# A nanobody against a nucleotidyltransferase domain

A phenylalanine on a helix of the target, a nucleotidyltransferase domain-containing protein, was the landmark of this site. The starting nanobody gathered side chains around its ring and laid its CDR3 loop along a neighbouring strand. Every structure and every effect on binding described here came from computer prediction, with no measurement behind it.

Target sequence: MGTWETIRKIYEKKREEREELRRRMIRKVLKALDRLSENVEFEEAVIFGSIVKPFCFTELSDVDVAFKGLERDKLFYAAAFLSDEIGRDVDVVELESIRFADRITREGLRWRRGSSC

Starting nanobody: DVQLVESGGGSVQAGGSLRLSCAASGKTSNIWAMGWFRQAPGKEREGVAAGYVSDGSTYYADSVKGRFTVSLDNAENTVYLQMNSLKPEDTALYYCAALINPSPDPDVLYLRLYWGQGTQVTVSS

Here is the predicted structure of the unmutated complex.
């Protein structure tokens, strides 16, 4: 087996490992949102950014979550809760305040109560 | 790009007082909120108090209302926690946290969370 075949196998393995990380993290975030919803009211949550793009999520990537109908005095708690649950830095977004809310909703992964199985 | 440094922790007897402070440095031009969380051994981290820059409002956990006071010094990018009437149940590692809005539009809430390293508070009976 040639040197190029060996390099290709290493590359393909790293790509698949990245996808496994991404998929595991999505499951963690959905479960964390289920738990958050037990104590905090919100209408919608959407996971977006690199985590919902195949092969774009790495160990260094932040997790992005957008909320609709979350009281502003709960944004701090929500961000902290999610960060603790998933073990990673989290950015929180208020859907009502952003001009690109439709794109986030269209391109992101919508949370459904109980989606983590 | 943002660092939070807590100080003011220590040991006191029940009924005593402590004042925690936390200074933010780095890219701090758009701090939206600063606050305090705590974690006791074997327990989940919980929110203690928060201050919001935009309207000056504050939030307190029920367990600390009337005993703790959070305040913000926006000019110094510093949050304080005045802790009075301390109880052994208040023993925990206290973390400073900040939500910072990197957006140049203050009406757009896209908030990034930052944590400090924590400062220990121990209340003996």

Numbering runs sequentially along each chain, without an antibody scheme. All mutations were in the nanobody, and each round was built on and compared with the best design so far.

## Phe76 and the interface margins

Round 1 introduced p.Ala33Val, which ranked far worse than the start. Ala33, in CDR1, had rested against that landmark ring, the target's Phe76. With valine, no reliable complex was predicted. Its extra methyl groups may have crowded the ring.

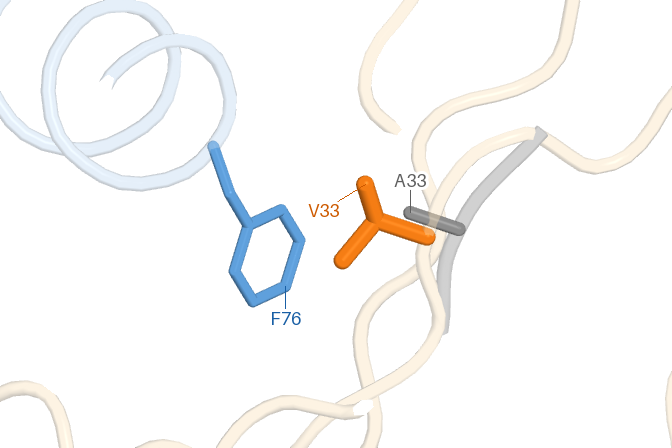
The mutation p.Ala33Val beside target Phe76, with the old side chain gray, the new one orange and target residues blue. Throughout, dashed lines are the polar contacts of just the one model drawn; some don't hold up in repeat predictions, and the text doesn't count them.

Round 2 combined p.Ala50Phe with p.Arg112Tyr and scored far below the start, leaving no trustworthy pose. Ala50 in CDR2 had also lain against target Phe76, while Arg112 in CDR3 had formed salt bridges with target Asp62 and Asp91. Added bulk, lost charge or both could have been responsible.

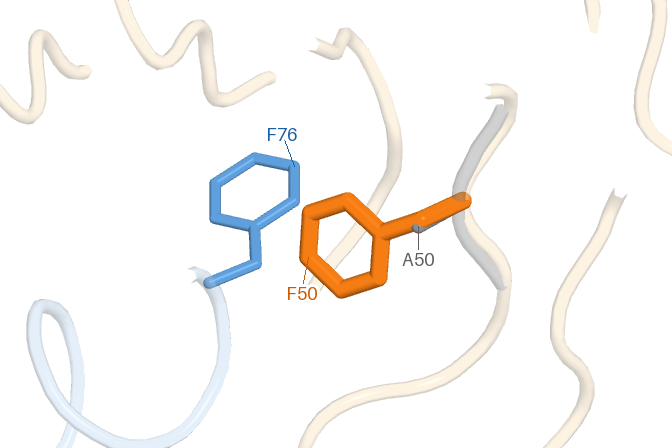
The mutation p.Ala50Phe near target Phe76, with the variant overlaid on the earlier design's pose.

With p.Asp55Thr and p.Asp107Ser, round 3 ranked better and became the best design so far. Position 55 in CDR2 had no lasting contact before or after, and position 107 in CDR3 only grazed target Ser97 either way. Shedding negative charge might have suited this acidic site, but the contacts offered no explanation.

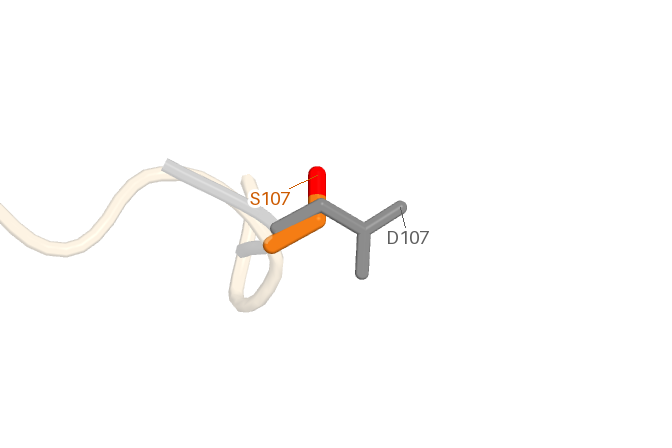
The mutation p.Asp107Ser, with no target residue near enough to draw.

Round 4 tried p.Gly35Pro and p.Ser107Asp, ranked about level, and was not kept. Pro35 in CDR1 pressed on target Phe76, which glycine had only brushed, but the nanobody's Ala33 and Tyr52 lost their packing there as Tyr59 gained some. Contacts seemed to have been traded around the ring. The restored Asp107 stayed peripheral.

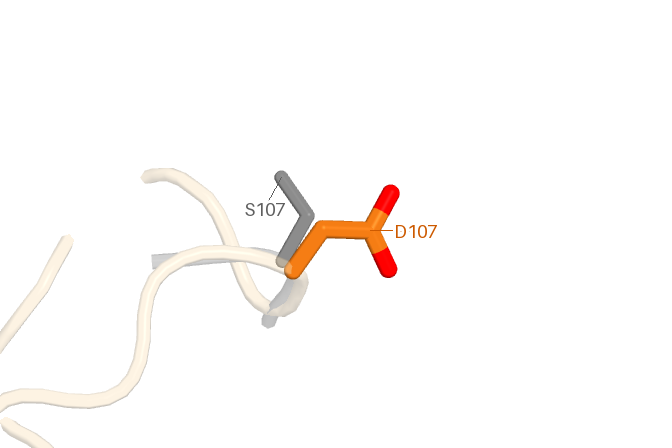
The mutation p.Ser107Asp, with no target residue within drawing range.

## CDR3 along the target's strand

The pair in round 5, p.Ala33Leu and p.Leu109Met, scored far below the best design so far. Leu109 in CDR3 had nestled against target Arg72, Glu94 and Ser97, hydrogen bonding through its backbone to the latter two. The variant had no dependable pose. Crowding at position 33 was again plausible, although methionine's share was unknown.

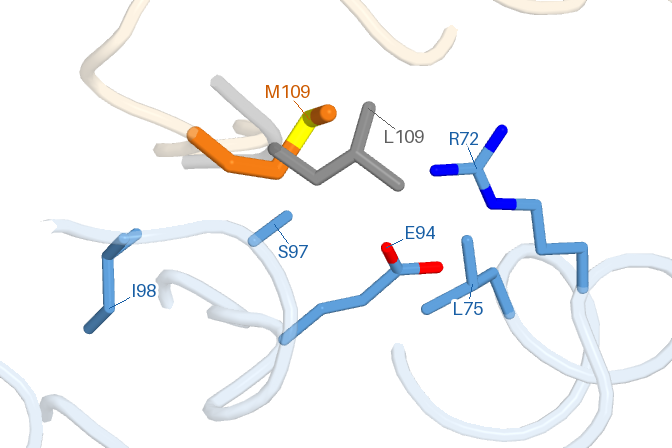
The mutation p.Leu109Met with target Arg72, Leu75, Glu94, Ser97 and Ile98.

Round 6 made only p.Val108Ser, which ranked better and was carried forward. Both side chains merely skimmed target Ser97 and Ile98. A small polar residue may have suited this lightly engaged CDR3 position, though no new contact accounted for the gain.

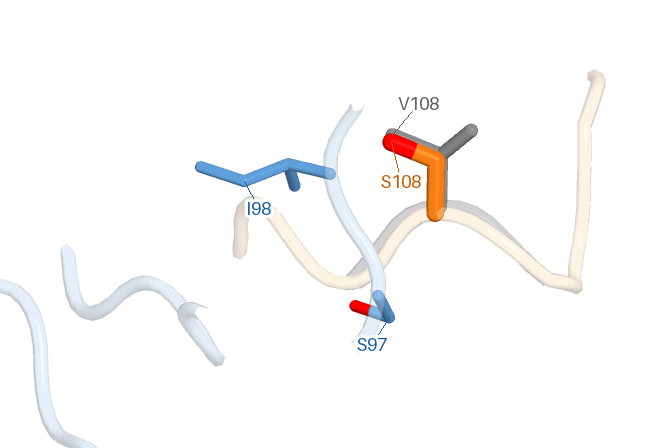
The mutation p.Val108Ser near target Ser97 and Ile98.

In round 7, p.Met34Ala, p.Ser57Thr and p.Leu109Ile together ranked far worse. Ile109 leaned toward target Val93 and Ile98, giving up leucine's packing and its backbone bonds to Glu94 and Ser97. Thr57 in CDR2 gained contact with target Asp73, while position 34 in CDR1 remained marginal. The lost backbone bonds were one possible cause, but methionine's removal could also have disturbed the nanobody's core.

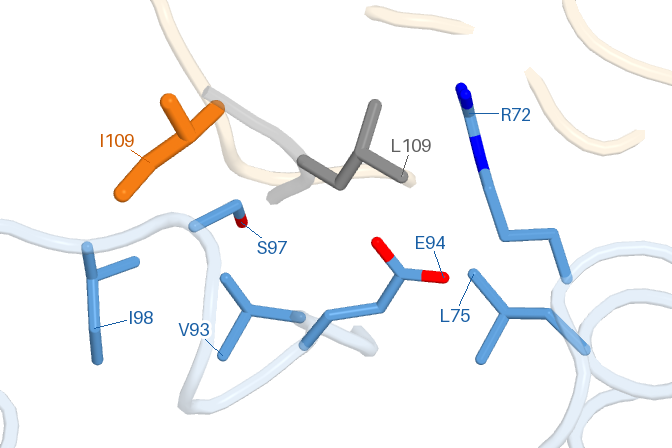
The mutation p.Leu109Ile among target Arg72, Val93, Glu94, Ser97 and Ile98.

Round 8 brought p.Leu109Phe and p.Leu111Phe, and the design scored far below the best so far. Phe109 lost the backbone bonds to target Glu94 and Ser97. Phe111 kept its backbone bond to target Val92 but shifted its packing from that residue to Leu75. The nanobody's Leu113 also lost its backbone bond to target Val90, suggesting that the rings together had loosened CDR3's pairing with the strand.

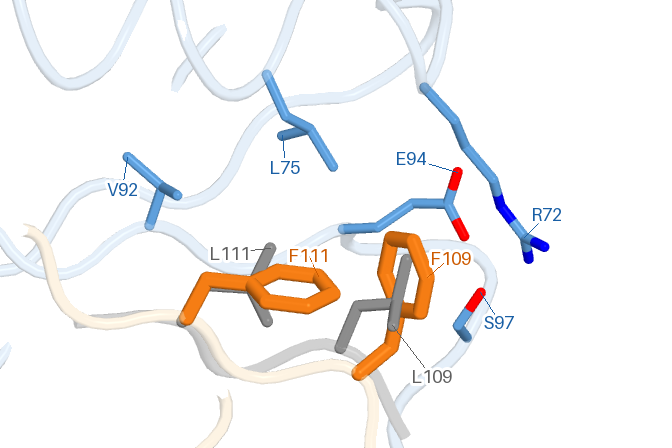
The mutations p.Leu109Phe and p.Leu111Phe beside target Arg72, Leu75, Val92, Glu94 and Ser97.

When round 9 applied p.Ala33Val to the updated design, it ranked far worse. This time a pose emerged. Val33 still touched target Phe76, but the nanobody's Tyr52 lost its packing on the ring and Trp115 its hydrogen bond to target Ser83. Accommodating valine apparently displaced other contacts.

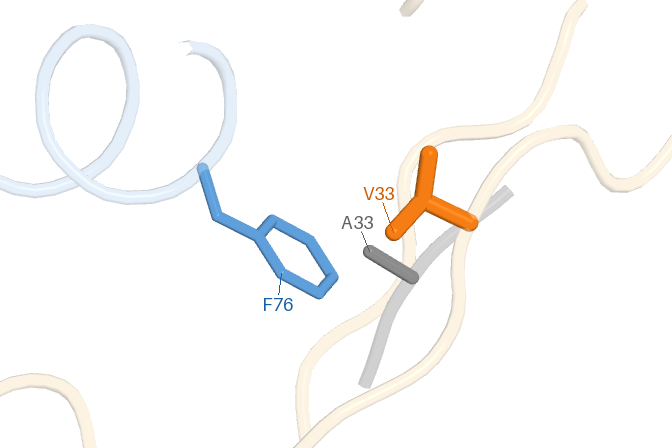
The mutation p.Ala33Val against target Phe76.

On its own, p.Leu111Val in round 10 scored far below the best design so far, with no credible complex. Leu111 had met target Val92 through both side chain and backbone. Valine generally suits strands, so its shorter reach or its branching near the backbone was a likelier problem than strand preference.

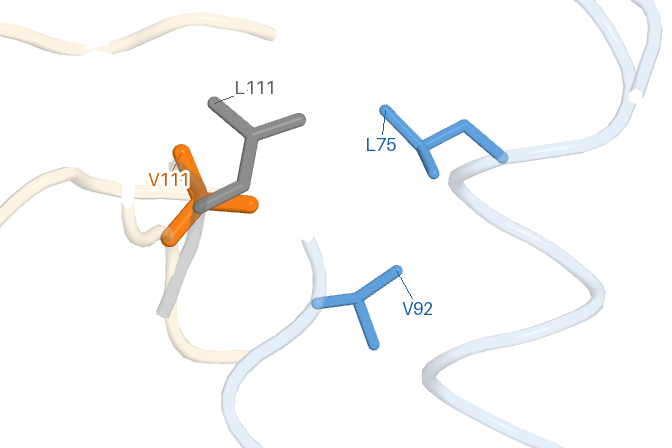
The mutation p.Leu111Val near target Leu75 and Val92.

Round 11 paired p.Ala98Phe with p.Leu99Trp and ranked far worse. In CDR3, Ala98 had only grazed target Phe76, whereas Leu99 had fitted against Leu75, Phe76 and Val92, between helix and strand. No reliable pose remained, perhaps because the large rings could not both be accommodated.

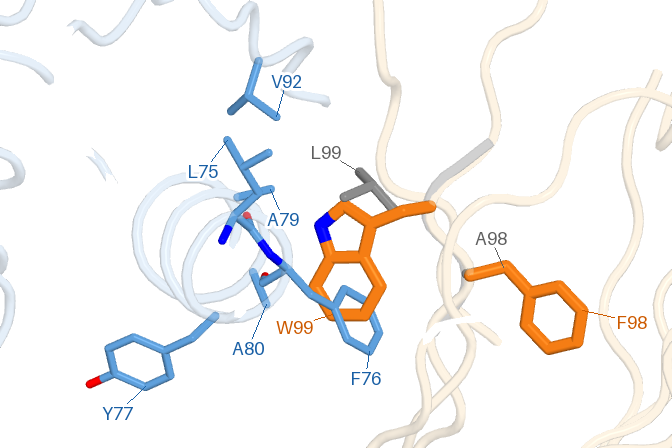
The mutations p.Leu99Trp and p.Ala98Phe near target Leu75, Phe76 and Val92, overlaid on the earlier design's pose.

The mutations of round 12, p.Tyr110Val, p.Arg112Lys and p.Leu113Val, left the design scoring far below the best so far. Val110 lost tyrosine's reach to target Phe48 and Phe100 and its hydrogen bond to Asp64. Lys112 kept the salt bridge to target Asp62 but not to Asp91, which arginine's broader charged group had also reached. Val113 lost target Phe76 and the backbone bond to Val90. Any of these losses could have mattered.

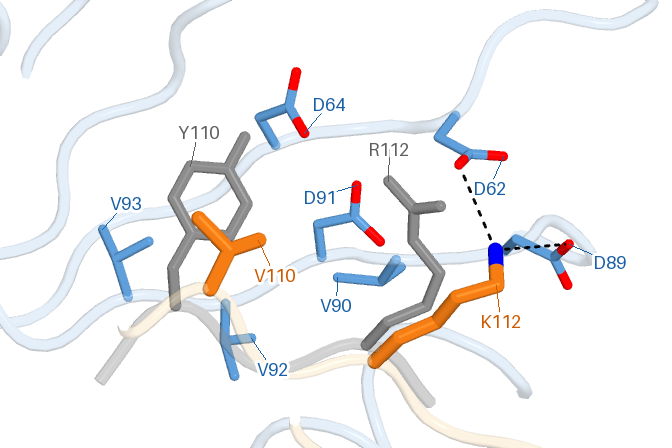
The mutations p.Tyr110Val and p.Arg112Lys with target Asp62, Asp64, Asp91 and Val93.

## The Arg72 loop and the strand contacts

Round 13 combined p.Trp32Phe, p.Pro102Leu and p.Ser103Leu, ranked better, and became the best design so far. In CDR1, Phe32 lay against target Leu75, whereas tryptophan had lain against Arg72. The new CDR3 leucines came within brushing distance of target Asp91 and Ile98, and the nanobody's Ser108 gained a hydrogen bond to the backbone of target Ser97. A better hydrophobic match at position 32 was plausible, but no mutation was tested alone.

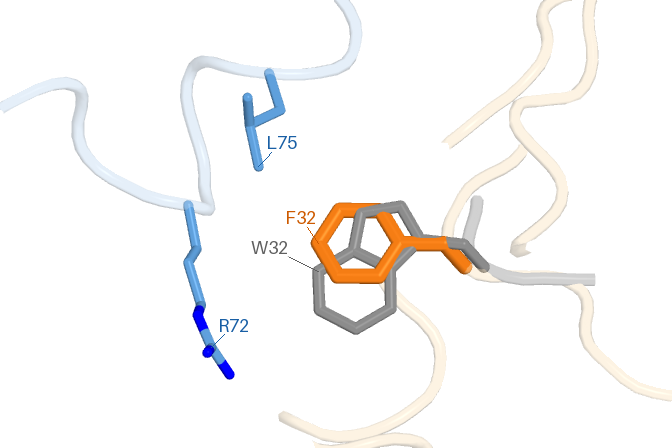
The mutation p.Trp32Phe beside target Arg72 and Leu75.

For round 14, p.Ala97Pro, p.Leu103Lys and p.Tyr110Lys were made together and ranked far worse. Pro97 in CDR3 still met target Phe76, and Lys103 remained peripheral. Lys110 kept target Asp91 and Val93 but lost Phe48, Phe100 and the bond to Asp64. Even beside acidic residues, a positive charge seemed a poor substitute for the ring, although proline may also have strained the backbone.

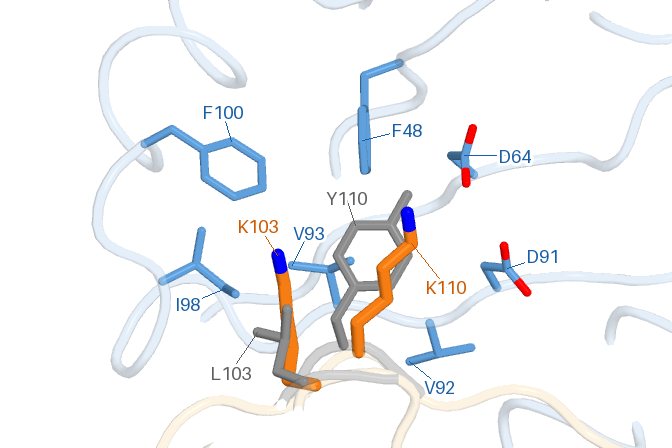
The mutations p.Tyr110Lys and p.Leu103Lys near target Phe48, Asp64, Asp91, Val93, Ile98 and Phe100.

Round 15, with p.Tyr52Phe and p.Leu109Ser, scored below the best design so far. Lacking the hydroxyl, Phe52 in CDR2 kept its packing but lost the hydrogen bonds to the backbone of target Asp73 and Phe76. Ser109 preserved its backbone bonds and swapped packing on target Arg72 for hydrogen bonds to Arg72 and Glu94. Those additions apparently did not cover the losses, which included the bond from the nanobody's Leu113 to target Val90.

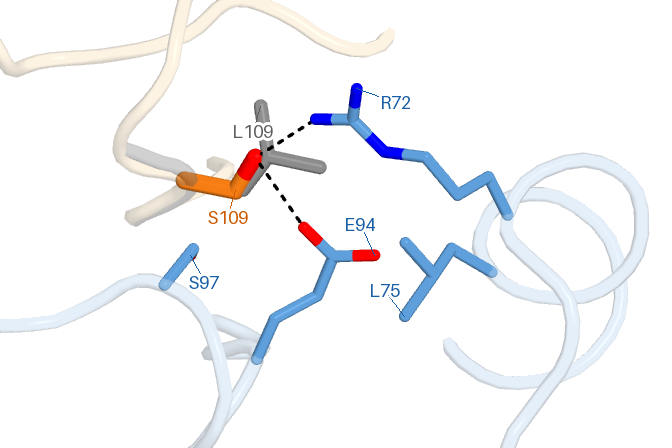
The mutation p.Leu109Ser with target Arg72, Leu75, Glu94 and Ser97.

In round 16, p.Ala33Lys accompanied p.Tyr52Phe, and the result ranked worse. Phe52 again lacked tyrosine's hydrogen bonds and also slid off target Phe76 toward Arg72. Lys33 stayed on the ring and bonded to the backbone of target Asp73. The drop was smaller than with valine at position 33, suggesting that a flexible, unbranched chain was easier to accommodate.

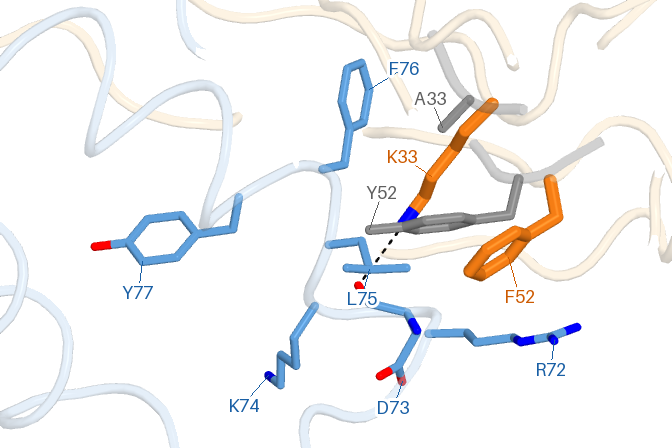
The mutations p.Tyr52Phe and p.Ala33Lys beside target Arg72, Asp73 and Phe76.

Round 17 joined p.Ala33Leu to p.Leu109Phe and scored far below the best design so far. Phe109 retained leucine's contacts this time. Leu33 touched target Phe76, but the nanobody's Tyr52 lost its packing there, as it had with valine, and Leu113 lost its bond to target Val90. The resemblance pointed toward branching at position 33 without isolating it.

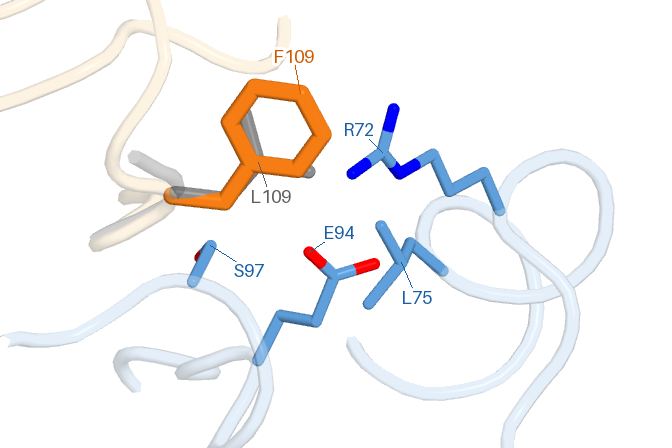
The mutation p.Leu109Phe among target Arg72, Leu75, Glu94 and Ser97.

With p.Ala98Phe, p.Tyr110Gln and p.Leu111Asn, round 18 ranked far worse. Phe98 made no lasting contact, and Gln110 kept only target Val93 of tyrosine's partners. Asn111 held the backbone bond to target Val92 but lost leucine's packing on Leu75 and Val92. Polar amides probably covered these hydrophobic surfaces poorly.

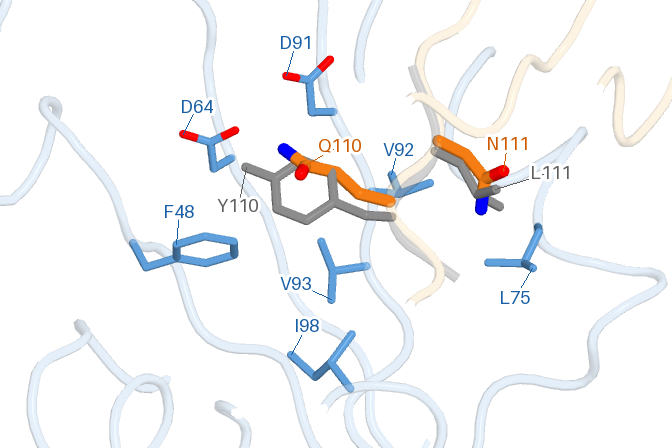
The mutations p.Tyr110Gln and p.Leu111Asn near target Phe48, Asp64, Leu75, Val92 and Val93.

## The whole interface

The best design overall came from round 13. It carried p.Trp32Phe, p.Asp55Thr, p.Pro102Leu, p.Ser103Leu, p.Asp107Ser and p.Val108Ser, and ranked far better than the start, with a confidently predicted interface.

Final nanobody: DVQLVESGGGSVQAGGSLRLSCAASGKTSNIFAMGWFRQAPGKEREGVAAGYVSTGSTYYADSVKGRFTVSLDNAENTVYLQMNSLKPEDTALYYCAALINLLPDPSSLYLRLYWGQGTQVTVSS

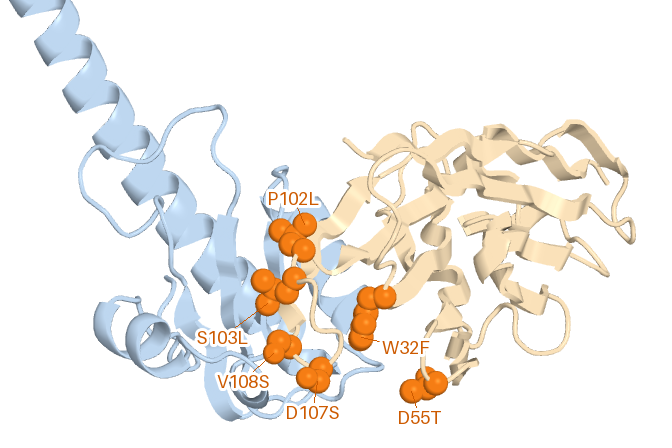
The final complex, with the target pale blue, the nanobody pale orange and side chains that differ from the start as orange spheres.

Around target Phe76, the predictions favored a small alanine at nanobody position 33, especially over branched side chains. The nanobody's Phe37, Ala50, Ala97 and Leu99 completed this hydrophobic surround, and Tyr52 added a hydroxyl for the target's backbone. Near target Asp84, the framework's Arg45 kept its salt bridge, though it was never mutated.

Along the target's strand from Val90 to Glu94, the predictions favored intact backbone pairing, with leucines at nanobody positions 109, 111 and 113. Between them, Tyr110 supplied a ring for target Phe48 and Phe100 and a hydroxyl for Asp64, and Arg112 spanned target Asp62 and Asp91. Of these preferences, only Leu111 was tested by a lone mutation.

The predicted gains came from the margins: serine at nanobody position 108, and grouped changes that removed aspartates at 55 and 107 or introduced Phe32, Leu102 and Leu103. The predictions argued against crowding the target's Phe76, shortening the nanobody's Leu111, or replacing its Tyr52 and Tyr110 with residues lacking either the ring or the hydroxyl.